# Side-chain substitutions in a minibinder against a DUF4180 protein

Our target is a DUF4180 domain-containing protein from Bacillota.

Here is the target sequence: MEIRVDQRNDSKVAVVVSEDMVIQNVQDALDLMVSVQYNEGCDKIILKKEQIVDDFFELKTKLAGEILQKYTNYQVKLAIVGEFGSYNSKSLHDFII

And here is the starting minibinder: SVVGRILVLGLSKDPKKKIMRFRVYKIEKDKDGNIRVRERELELKEPKGGFSPEELKEAYQEVLNGKGKEEEVELEVSPKDSFLDVIIKLLDLN

Predicted structure:
Amino acid sequence: MEIRVDQRNDSKVAVVVSEDMVIQNVQDALDLMVSVQYNEGCDKIILKKEQIVDDFFELKTKLAGEILQKYTNYQVKLAIVGEFGSYNSKSLHDFII
Amino acid sequence: SVVGRILVLGLSKDPKKKIMRFRVYKIEKDKDGNIRVRERELELKEPKGGFSPEELKEAYQEVLNGKGKEEEVELEVSPKDSFLDVIIKLLDLN
């Protein structure tokens, strides 16, 4: 897993680069947030939809709510990039330089 | 043509109104290469003691499923802007 930091106009954003799953549970999301804040000083994180376990997007699970609660409490903004119906990961790859 | 992107941006607070805003953006490129951004926003009043995980999950699912206000975002986008440049600008709006 690689964190690429992009800073523009006093905005600092962490872009997560990984071919592997990044978030599979609440602890993974916390570890990511802490790592980004501690190592890079970022409070904005960009992930690809495919880097997050499908359970995050399932209505019946608690995963998304628990992760979002933690990120809200630490004032971290999360952007998840992709098609939500997810057939075109190639577009997301072209997006990340 | 259209490069369909759906972004789920995190939460933004308005401390004066105690409102949490959930936003999803759709980023499109028209035939002339112009980038157009549409947003869907859901506002929730923050309860005493903060949001529960269930409340945040439901709001997140609702905005992804098309609930909330939809309008075009006026965003200054240069022809030289990458999609990453656009995402960063959108994150700064919140």
């Amino acid at each position: 897993m690689e964190i690429r930091v992009d800073q523009r106009n006093d905005s600092k954003v962490a872009v997560v680069v990984s071919e592997d799953m990044v978030i599979q549970n609440v602890q993974d999301a916390l570890d990511l947030m802490v790592s980004v804040q501690y190592n890079e000083g970022c409070d904005k994180i960009i992930l690809k939809k495919e880097q997050i376990v499908d359970d995050f997007f399932e209505l019946k699970t608690k995963l998304a709510g628990e992760i979002l609660q933690k990120y809200t409490n630490y004032q971290v903004k999360l952007a998840i990039v992709g098609e939500f119906g997810s057939y075109n990961s190639k577009s997301l790859h072209d997006f990340i330089i | 043509s259209v490069v369909g992107r759906i972004l789920v941006l995190g939460l933004s607070k308005d401390p004066k109104k105690k409102i949490m805003r959930f936003r999803v953006y759709k980023i499109e490129k028209d035939k002339d290469g112009n980038i157009r951004v549409r947003e869907r926003e859901l506002e929730l009043k923050e309860p005493k003691g903060g949001f529960s995980p269930e409340e945040l999950k439901e709001a997140y699912q609702e905005v992804l499923n098309g609930k909330g206000k939809e309008e075009e975002v006026e965003l200054e986008v240069s022809p030289k802007d990458s999609f990453l440049d656009v995402i960063i600008k959108l994150l700064d709006l919140n």

Every structure and every effect on binding that follows is a computed prediction, presumably a reasonable guess, but never a measurement.

## Round 1: E39->R

We begin on the binder's third strand with E39->R, where the glutamate has no lasting contact with the target. The predicted effect on affinity is beneficial, so R39 goes into the running best.

The arginine finds no partner either, but the binder shifts on the target. Reversing the charge may matter, though no direct contact explains the gain.

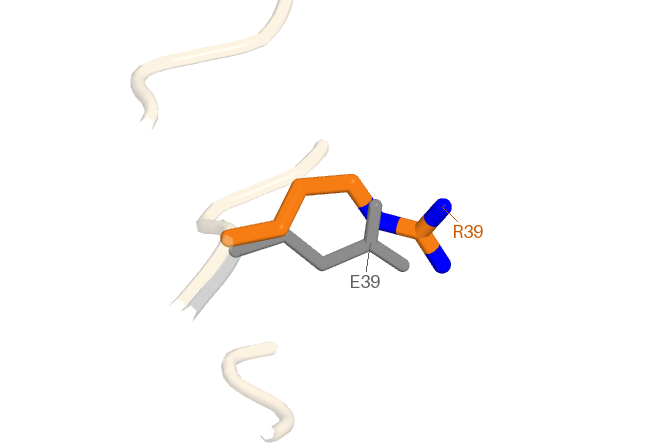
E39->R, with the old side chain gray and the new one orange; target residues, blue in these close-ups, are too distant to appear here. Dashes in these pictures mark polar contacts in a single prediction; some don't hold up in repeat predictions, and the text doesn't count them.

## Round 2: L56->F

L56->F enlarges a leucine in the binder's first helix that rests against target L68 and Q69. Introducing it decreases the predicted affinity, and we keep the leucine.

The phenylalanine touches both residues and target G65, while binder L7 reaches target I96 and binder Y60 loses target A64. The ring may be too bulky for the helix to seat properly.

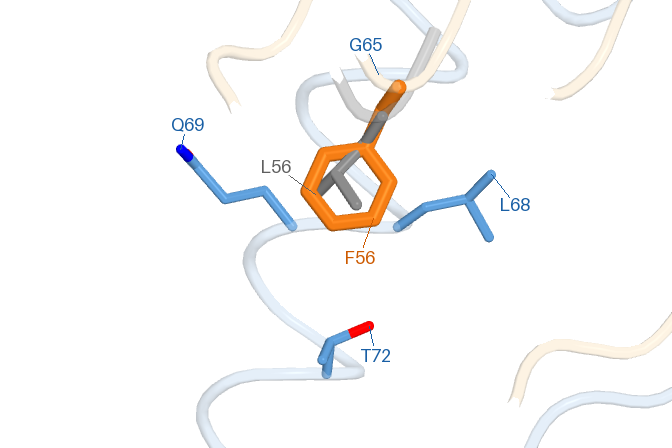
L56->F beside target G65, L68, Q69 and T72.

## Round 3: F51->D

Binder F51 lies in a loop, its backbone hydrogen-bonded to target Q69. It is F51->D that we evaluate, and the result is a looser predicted binder than the running best, so F51 stays.

The aspartate holds no contact, and the binder docks differently. Since the original bond comes from the backbone, the ring's job may be to shape the loop.

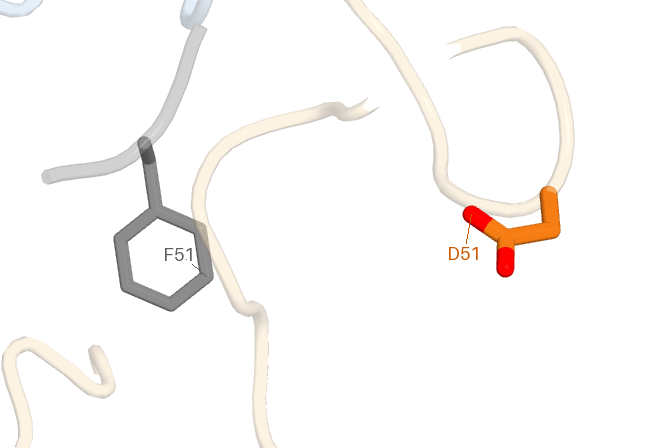
F51->D, with the old binder laid onto the new pose and no target residue near enough to show.

## Round 4: Y60->M

Back in the binder's first helix, Y60->M replaces a tyrosine lying against target F56, A64 and L68. The predicted effect on affinity is strongly beneficial, and M60 joins the running best.

Methionine keeps those neighbors and adds target F57, whose backbone now hydrogen-bonds to binder Q61. Binder M20 and I88 lose target T72 and V13, respectively. A flexible, nonpolar chain probably fits this greasy patch better than a rigid ring tipped with a hydroxyl.

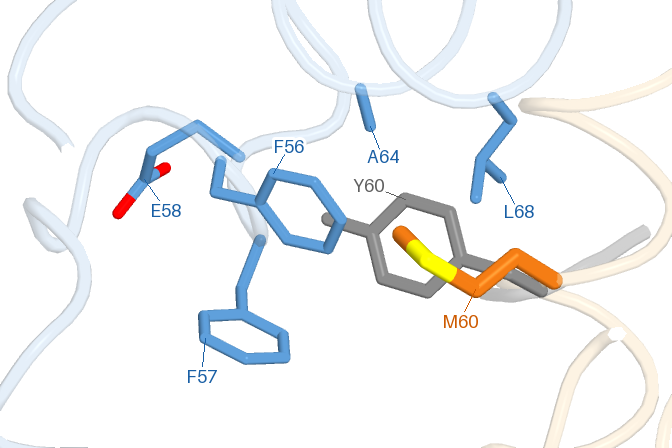
Y60->M among target F56, F57, A64 and L68.

## Round 5: G4->S and F83->D

G4->S changes a first-strand binder residue with no target partner, and F83->D changes a second-helix residue touching target V81. Introducing the pair leaves predicted affinity about unchanged, and we keep neither.

Neither new residue engages the target, although binder D85 settles against target R8. The contact with target V81 seems dispensable.

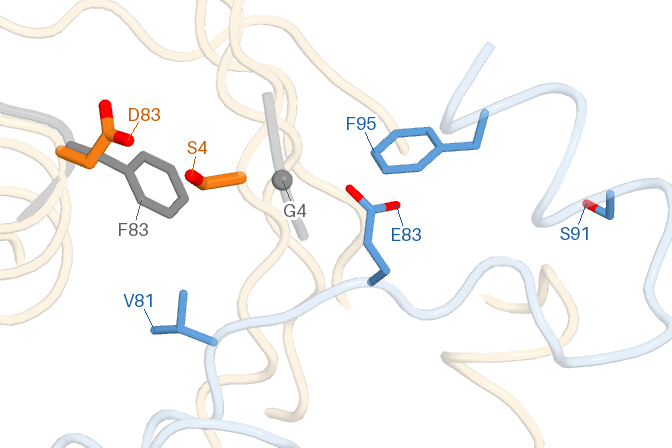
F83->D and G4->S, with target V81, E83, S91 and F95.

## Round 6: R5->E and L7->F

In the binder's first strand, R5 and L7 pair backbone to backbone with target G82 and I80, and their side chains gather around target I80, F84 and Y87. Here we evaluate R5->E with L7->F, and the variant is predicted to bind about as tightly as the running best, which stands.

Both backbone bonds survive. Binder E5 gives up target Y87 but bonds to the backbone of target F84, while binder F7 leans on F84 alone. Strand pairing depends on main-chain atoms, which may explain the tolerance.

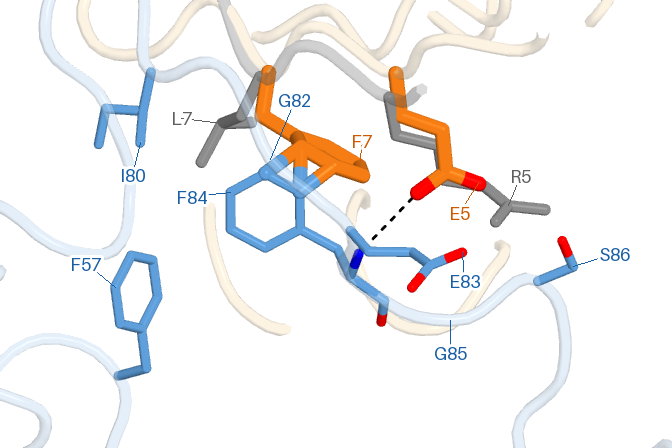
R5->E and L7->F alongside target I80, G82, E83 and F84.

## Round 7: M20->L and F22->L

On the binder's second strand, M20->L and F22->L replace residues that just graze target T72 and L68, respectively. We expect essentially no effect on affinity, and neither is adopted.

Binder L20 sits against target T72, L22 loses touch, and binder K57 meets target L59. These small changes may cancel.

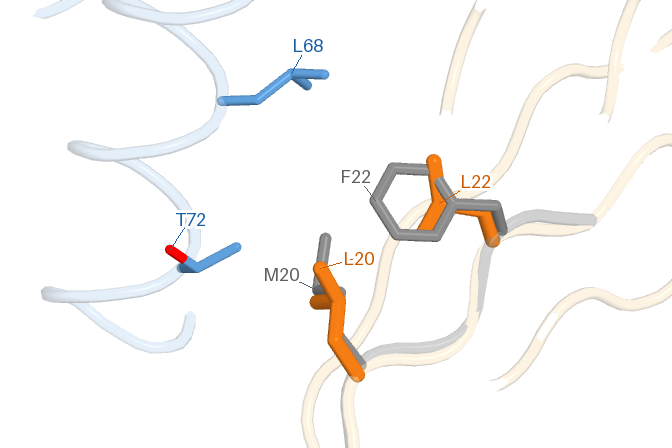
M20->L and F22->L near target L68 and T72.

## Round 8: K57->R and F83->L

Binder K57, in the first helix, hydrogen-bonds to the backbone of target L59 and T61, while binder F83 touches target V81. Introducing K57->R and F83->L leaves modelled affinity much the same, so the running best holds.

The arginine retains only the bond to target L59, and the leucine has no regular partner. Apparently the lost contacts contribute little.

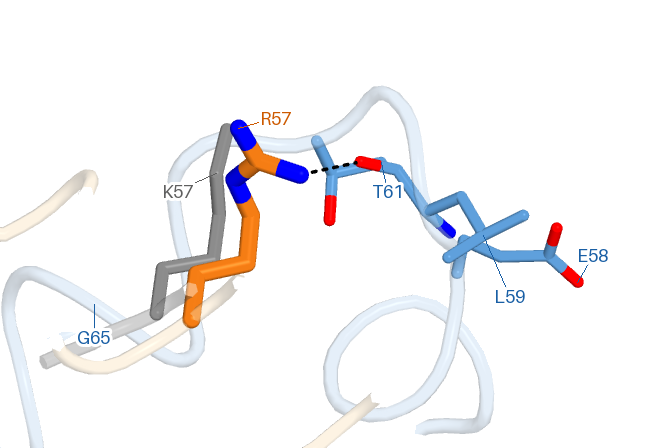
K57->R with target E58, L59, T61 and G65.

## Round 9: F83->M

Now we evaluate F83->M alone, again removing the binder ring beside target V81. The result is predicted to bind about as tightly as the running best, and we leave it aside.

Methionine makes no persistent contact. With aspartate and leucine also tolerated, this position looks undemanding.

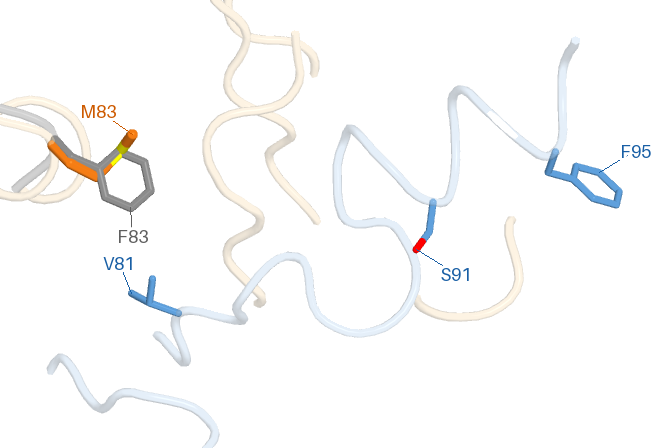
F83->M near target V81, S91 and F95.

## Round 10: V24->L and K57->T

V24->L lengthens a second-strand binder residue with no target partner, while K57->T removes the lysine bonded to target L59 and T61. The computed effect on affinity is beneficial, and both substitutions go forward.

Binder L24 reaches target F84. Binder T57 nestles against target L59 and K62 and bonds to the backbone of target G65. Nearby, binder E54 meets target K62, and binder M20 gains target L68 and T72, though binder M60 and I87 lose target L68 and V81, respectively. The shorter threonine may let the helix sit closer, but we cannot credit either substitution alone.

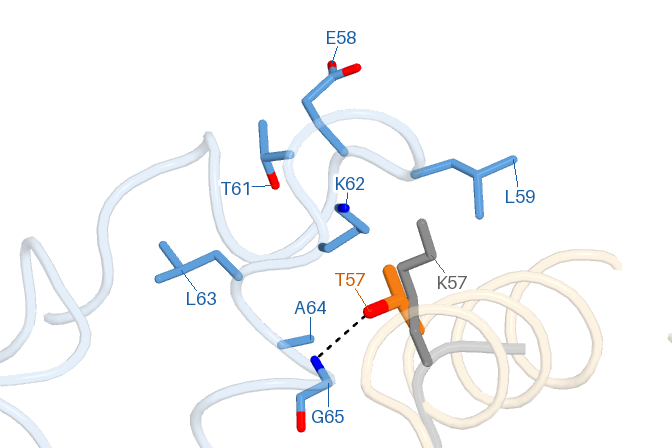
K57->T among target L59, T61, K62 and G65.

## Round 11: L84->S

In the binder's second helix, L84 touches target V15. Introducing L84->S leaves the expected affinity about where it is, and we retain leucine.

Serine hydrogen-bonds to target D6. Meanwhile, target R8 loses its salt bridge to binder D85 and gains a like-charged neighbor in binder K89, and binder L91 slips off target I46. The new bond may offset those costs.

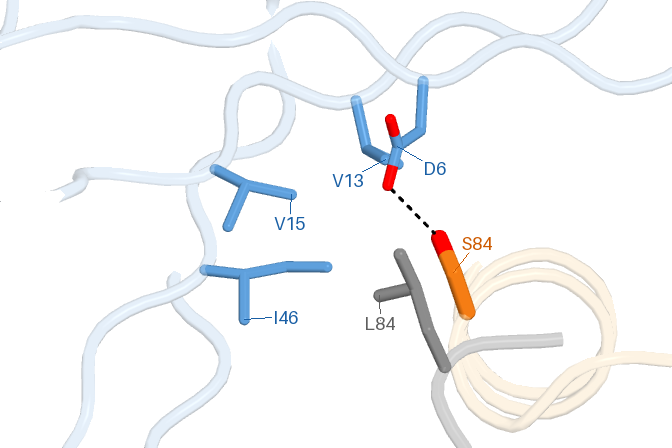
L84->S with target D6, V13, V15 and I46.

## Round 12: L24->K

It is L24->K that we consider next, putting a charge where the binder's second strand meets target F84. The variant is modelled as roughly as tight as the running best, so L24 remains.

Lysine only brushes that ring. This hints that T57 matters more in the earlier pair, although we never see it tested alone.

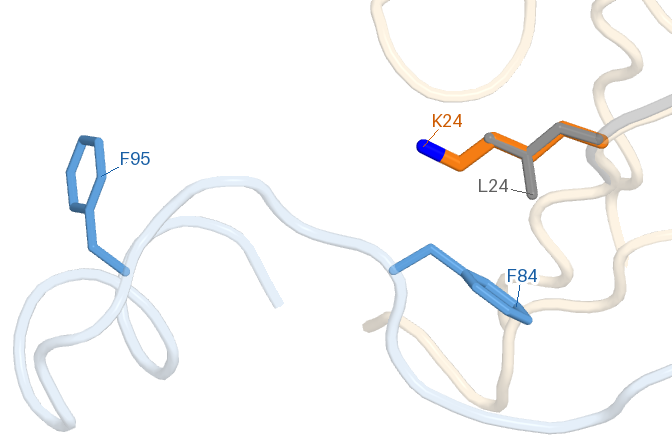
L24->K near target F84 and F95.

## Round 13: L9->D

L9->D alters a first-strand binder residue that touches target L68 and pairs with the backbone of target L78. The predicted effect on affinity is detrimental, and we keep L9.

Aspartate preserves both contacts and even adds a bond to that backbone. Some nonpolar contacts appear elsewhere, while binder M20 loses target L68. The likely penalty is stripping water from a charge to place it among hydrophobic residues.

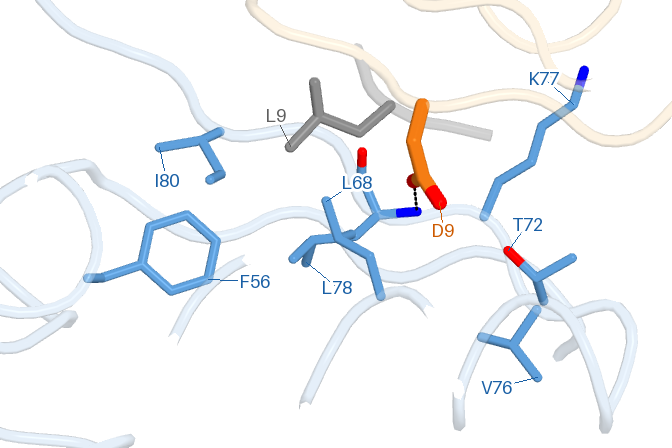
L9->D among target F56, L68, L78 and I80.

## Round 14: R39->K

We return to binder R39, on the third strand and still without a target partner. Introducing R39->K leaves predicted affinity essentially unchanged, so arginine stays.

Lysine forms no lasting contact either. That fits the idea that gaining a positive charge here, or simply losing the negative one, is what helps.

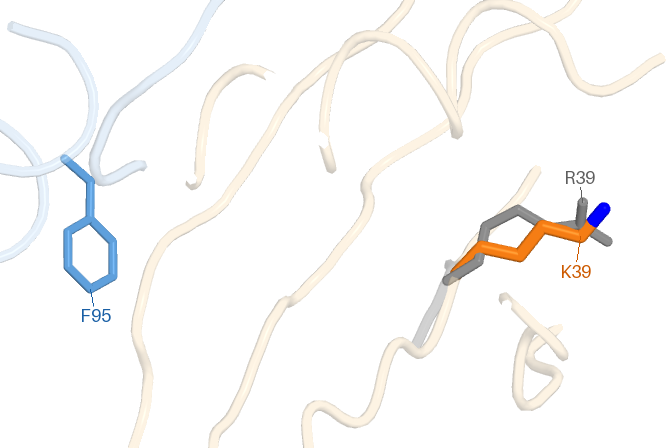
R39->K with target F95.

## Round 15: R40->M and L91->I

Binder R40, on the third strand, has no regular contact. Binder L91, in the second helix, lies against target K44, I46 and A79, its backbone bonded to target K77. We evaluate R40->M with L91->I, and predicted binding is about as tight as for the running best, which we retain.

Isoleucine reproduces the leucine's contacts, and methionine skims target F95. The site seems to accept either branched hydrophobic shape.

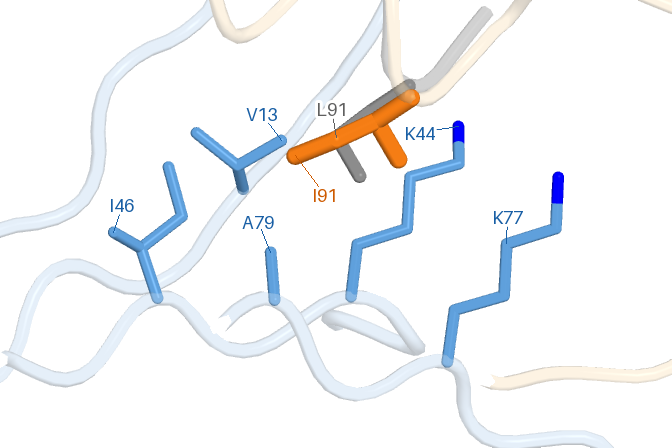
L91->I among target K44, I46, K77 and A79.

## Round 16: R40->I and Q61->E

R40->I changes that same unengaged arginine, and Q61->E changes a first-helix binder residue that touches target L59 and bonds to the backbone of target F57. The expected effect on affinity is detrimental, so neither goes forward.

Binder I40 reaches target F95, and binder E61 keeps target L59 but loses the hydrogen bond. Among other shifts, binder R5 loses its salt bridge to target E83. Glutamate cannot donate a hydrogen bond as glutamine does, which makes it the likelier cause, though the pair leaves that open.

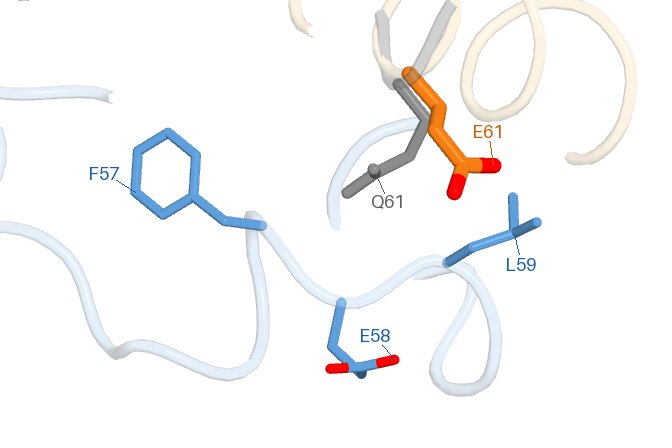
Q61->E beside target F57, E58 and L59.

## Round 17: R38->M

Binder R38 also sits on the third strand without engaging the target. Introducing R38->M leaves computed affinity about the same, and we keep arginine.

Methionine finds no partner either, so this charge appears unimportant.

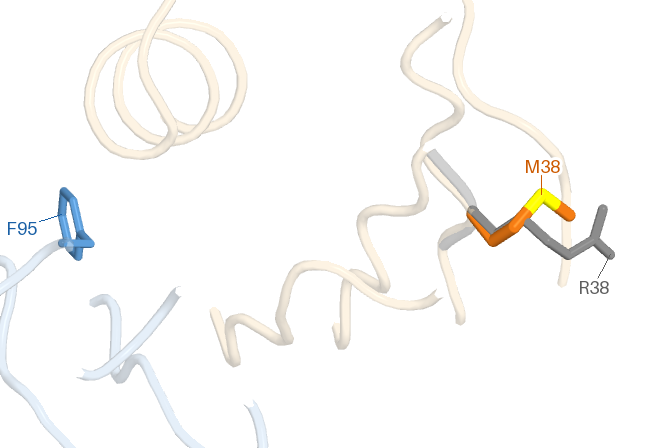
R38->M with target F95.

## E39->R, Y60->M, V24->L and K57->T together

Our best variant overall carries these four substitutions and is predicted to bind far better than the start.

Here is its sequence: SVVGRILVLGLSKDPKKKIMRFRLYKIEKDKDGNIRVRRRELELKEPKGGFSPEELTEAMQEVLNGKGKEEEVELEVSPKDSFLDVIIKLLDLN

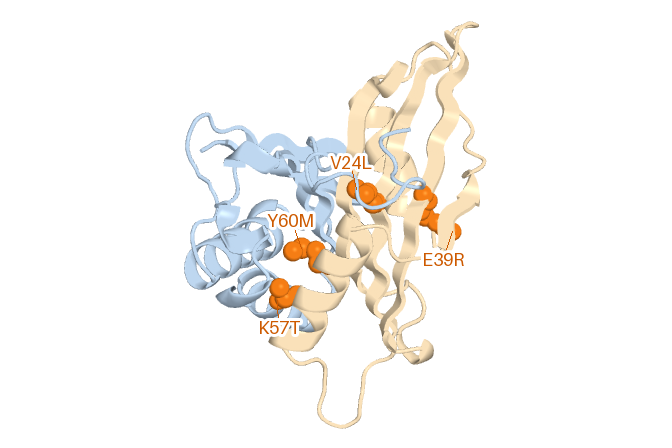
The whole final complex, with the target pale blue, the binder pale orange and side chains that differ from the start as orange spheres.

So what does this target want? The predictions favor a binder strand whose residues 5, 7 and 9 pair with the backbone of target G82, I80 and L78. Side chains at 5 and 7 have some freedom, but position 9 prefers leucine to an acid.

Along the binder's first helix, they favor methionine at 60 most clearly, against target F56, F57 and A64. They also favor leucine at 56 and phenylalanine in the loop at 51. Paired substitutions point, less certainly, to threonine at 57 and a hydrogen-bond donor at 61.

The binder's second helix covers target V13, I46 and A79 with branched hydrophobic residues at 87, 88 and 91, while binder positions 83 and 84 are forgiving. Away from direct contact, binder position 39 does well with arginine or lysine.

The predictions advise against bulky rings at binder positions 56 and 60, and against acids at 9, 39, 51 and probably 61. As positions 9 and 56 show, extra contacts need not mean tighter predicted binding when the side chain suits its surroundings poorly.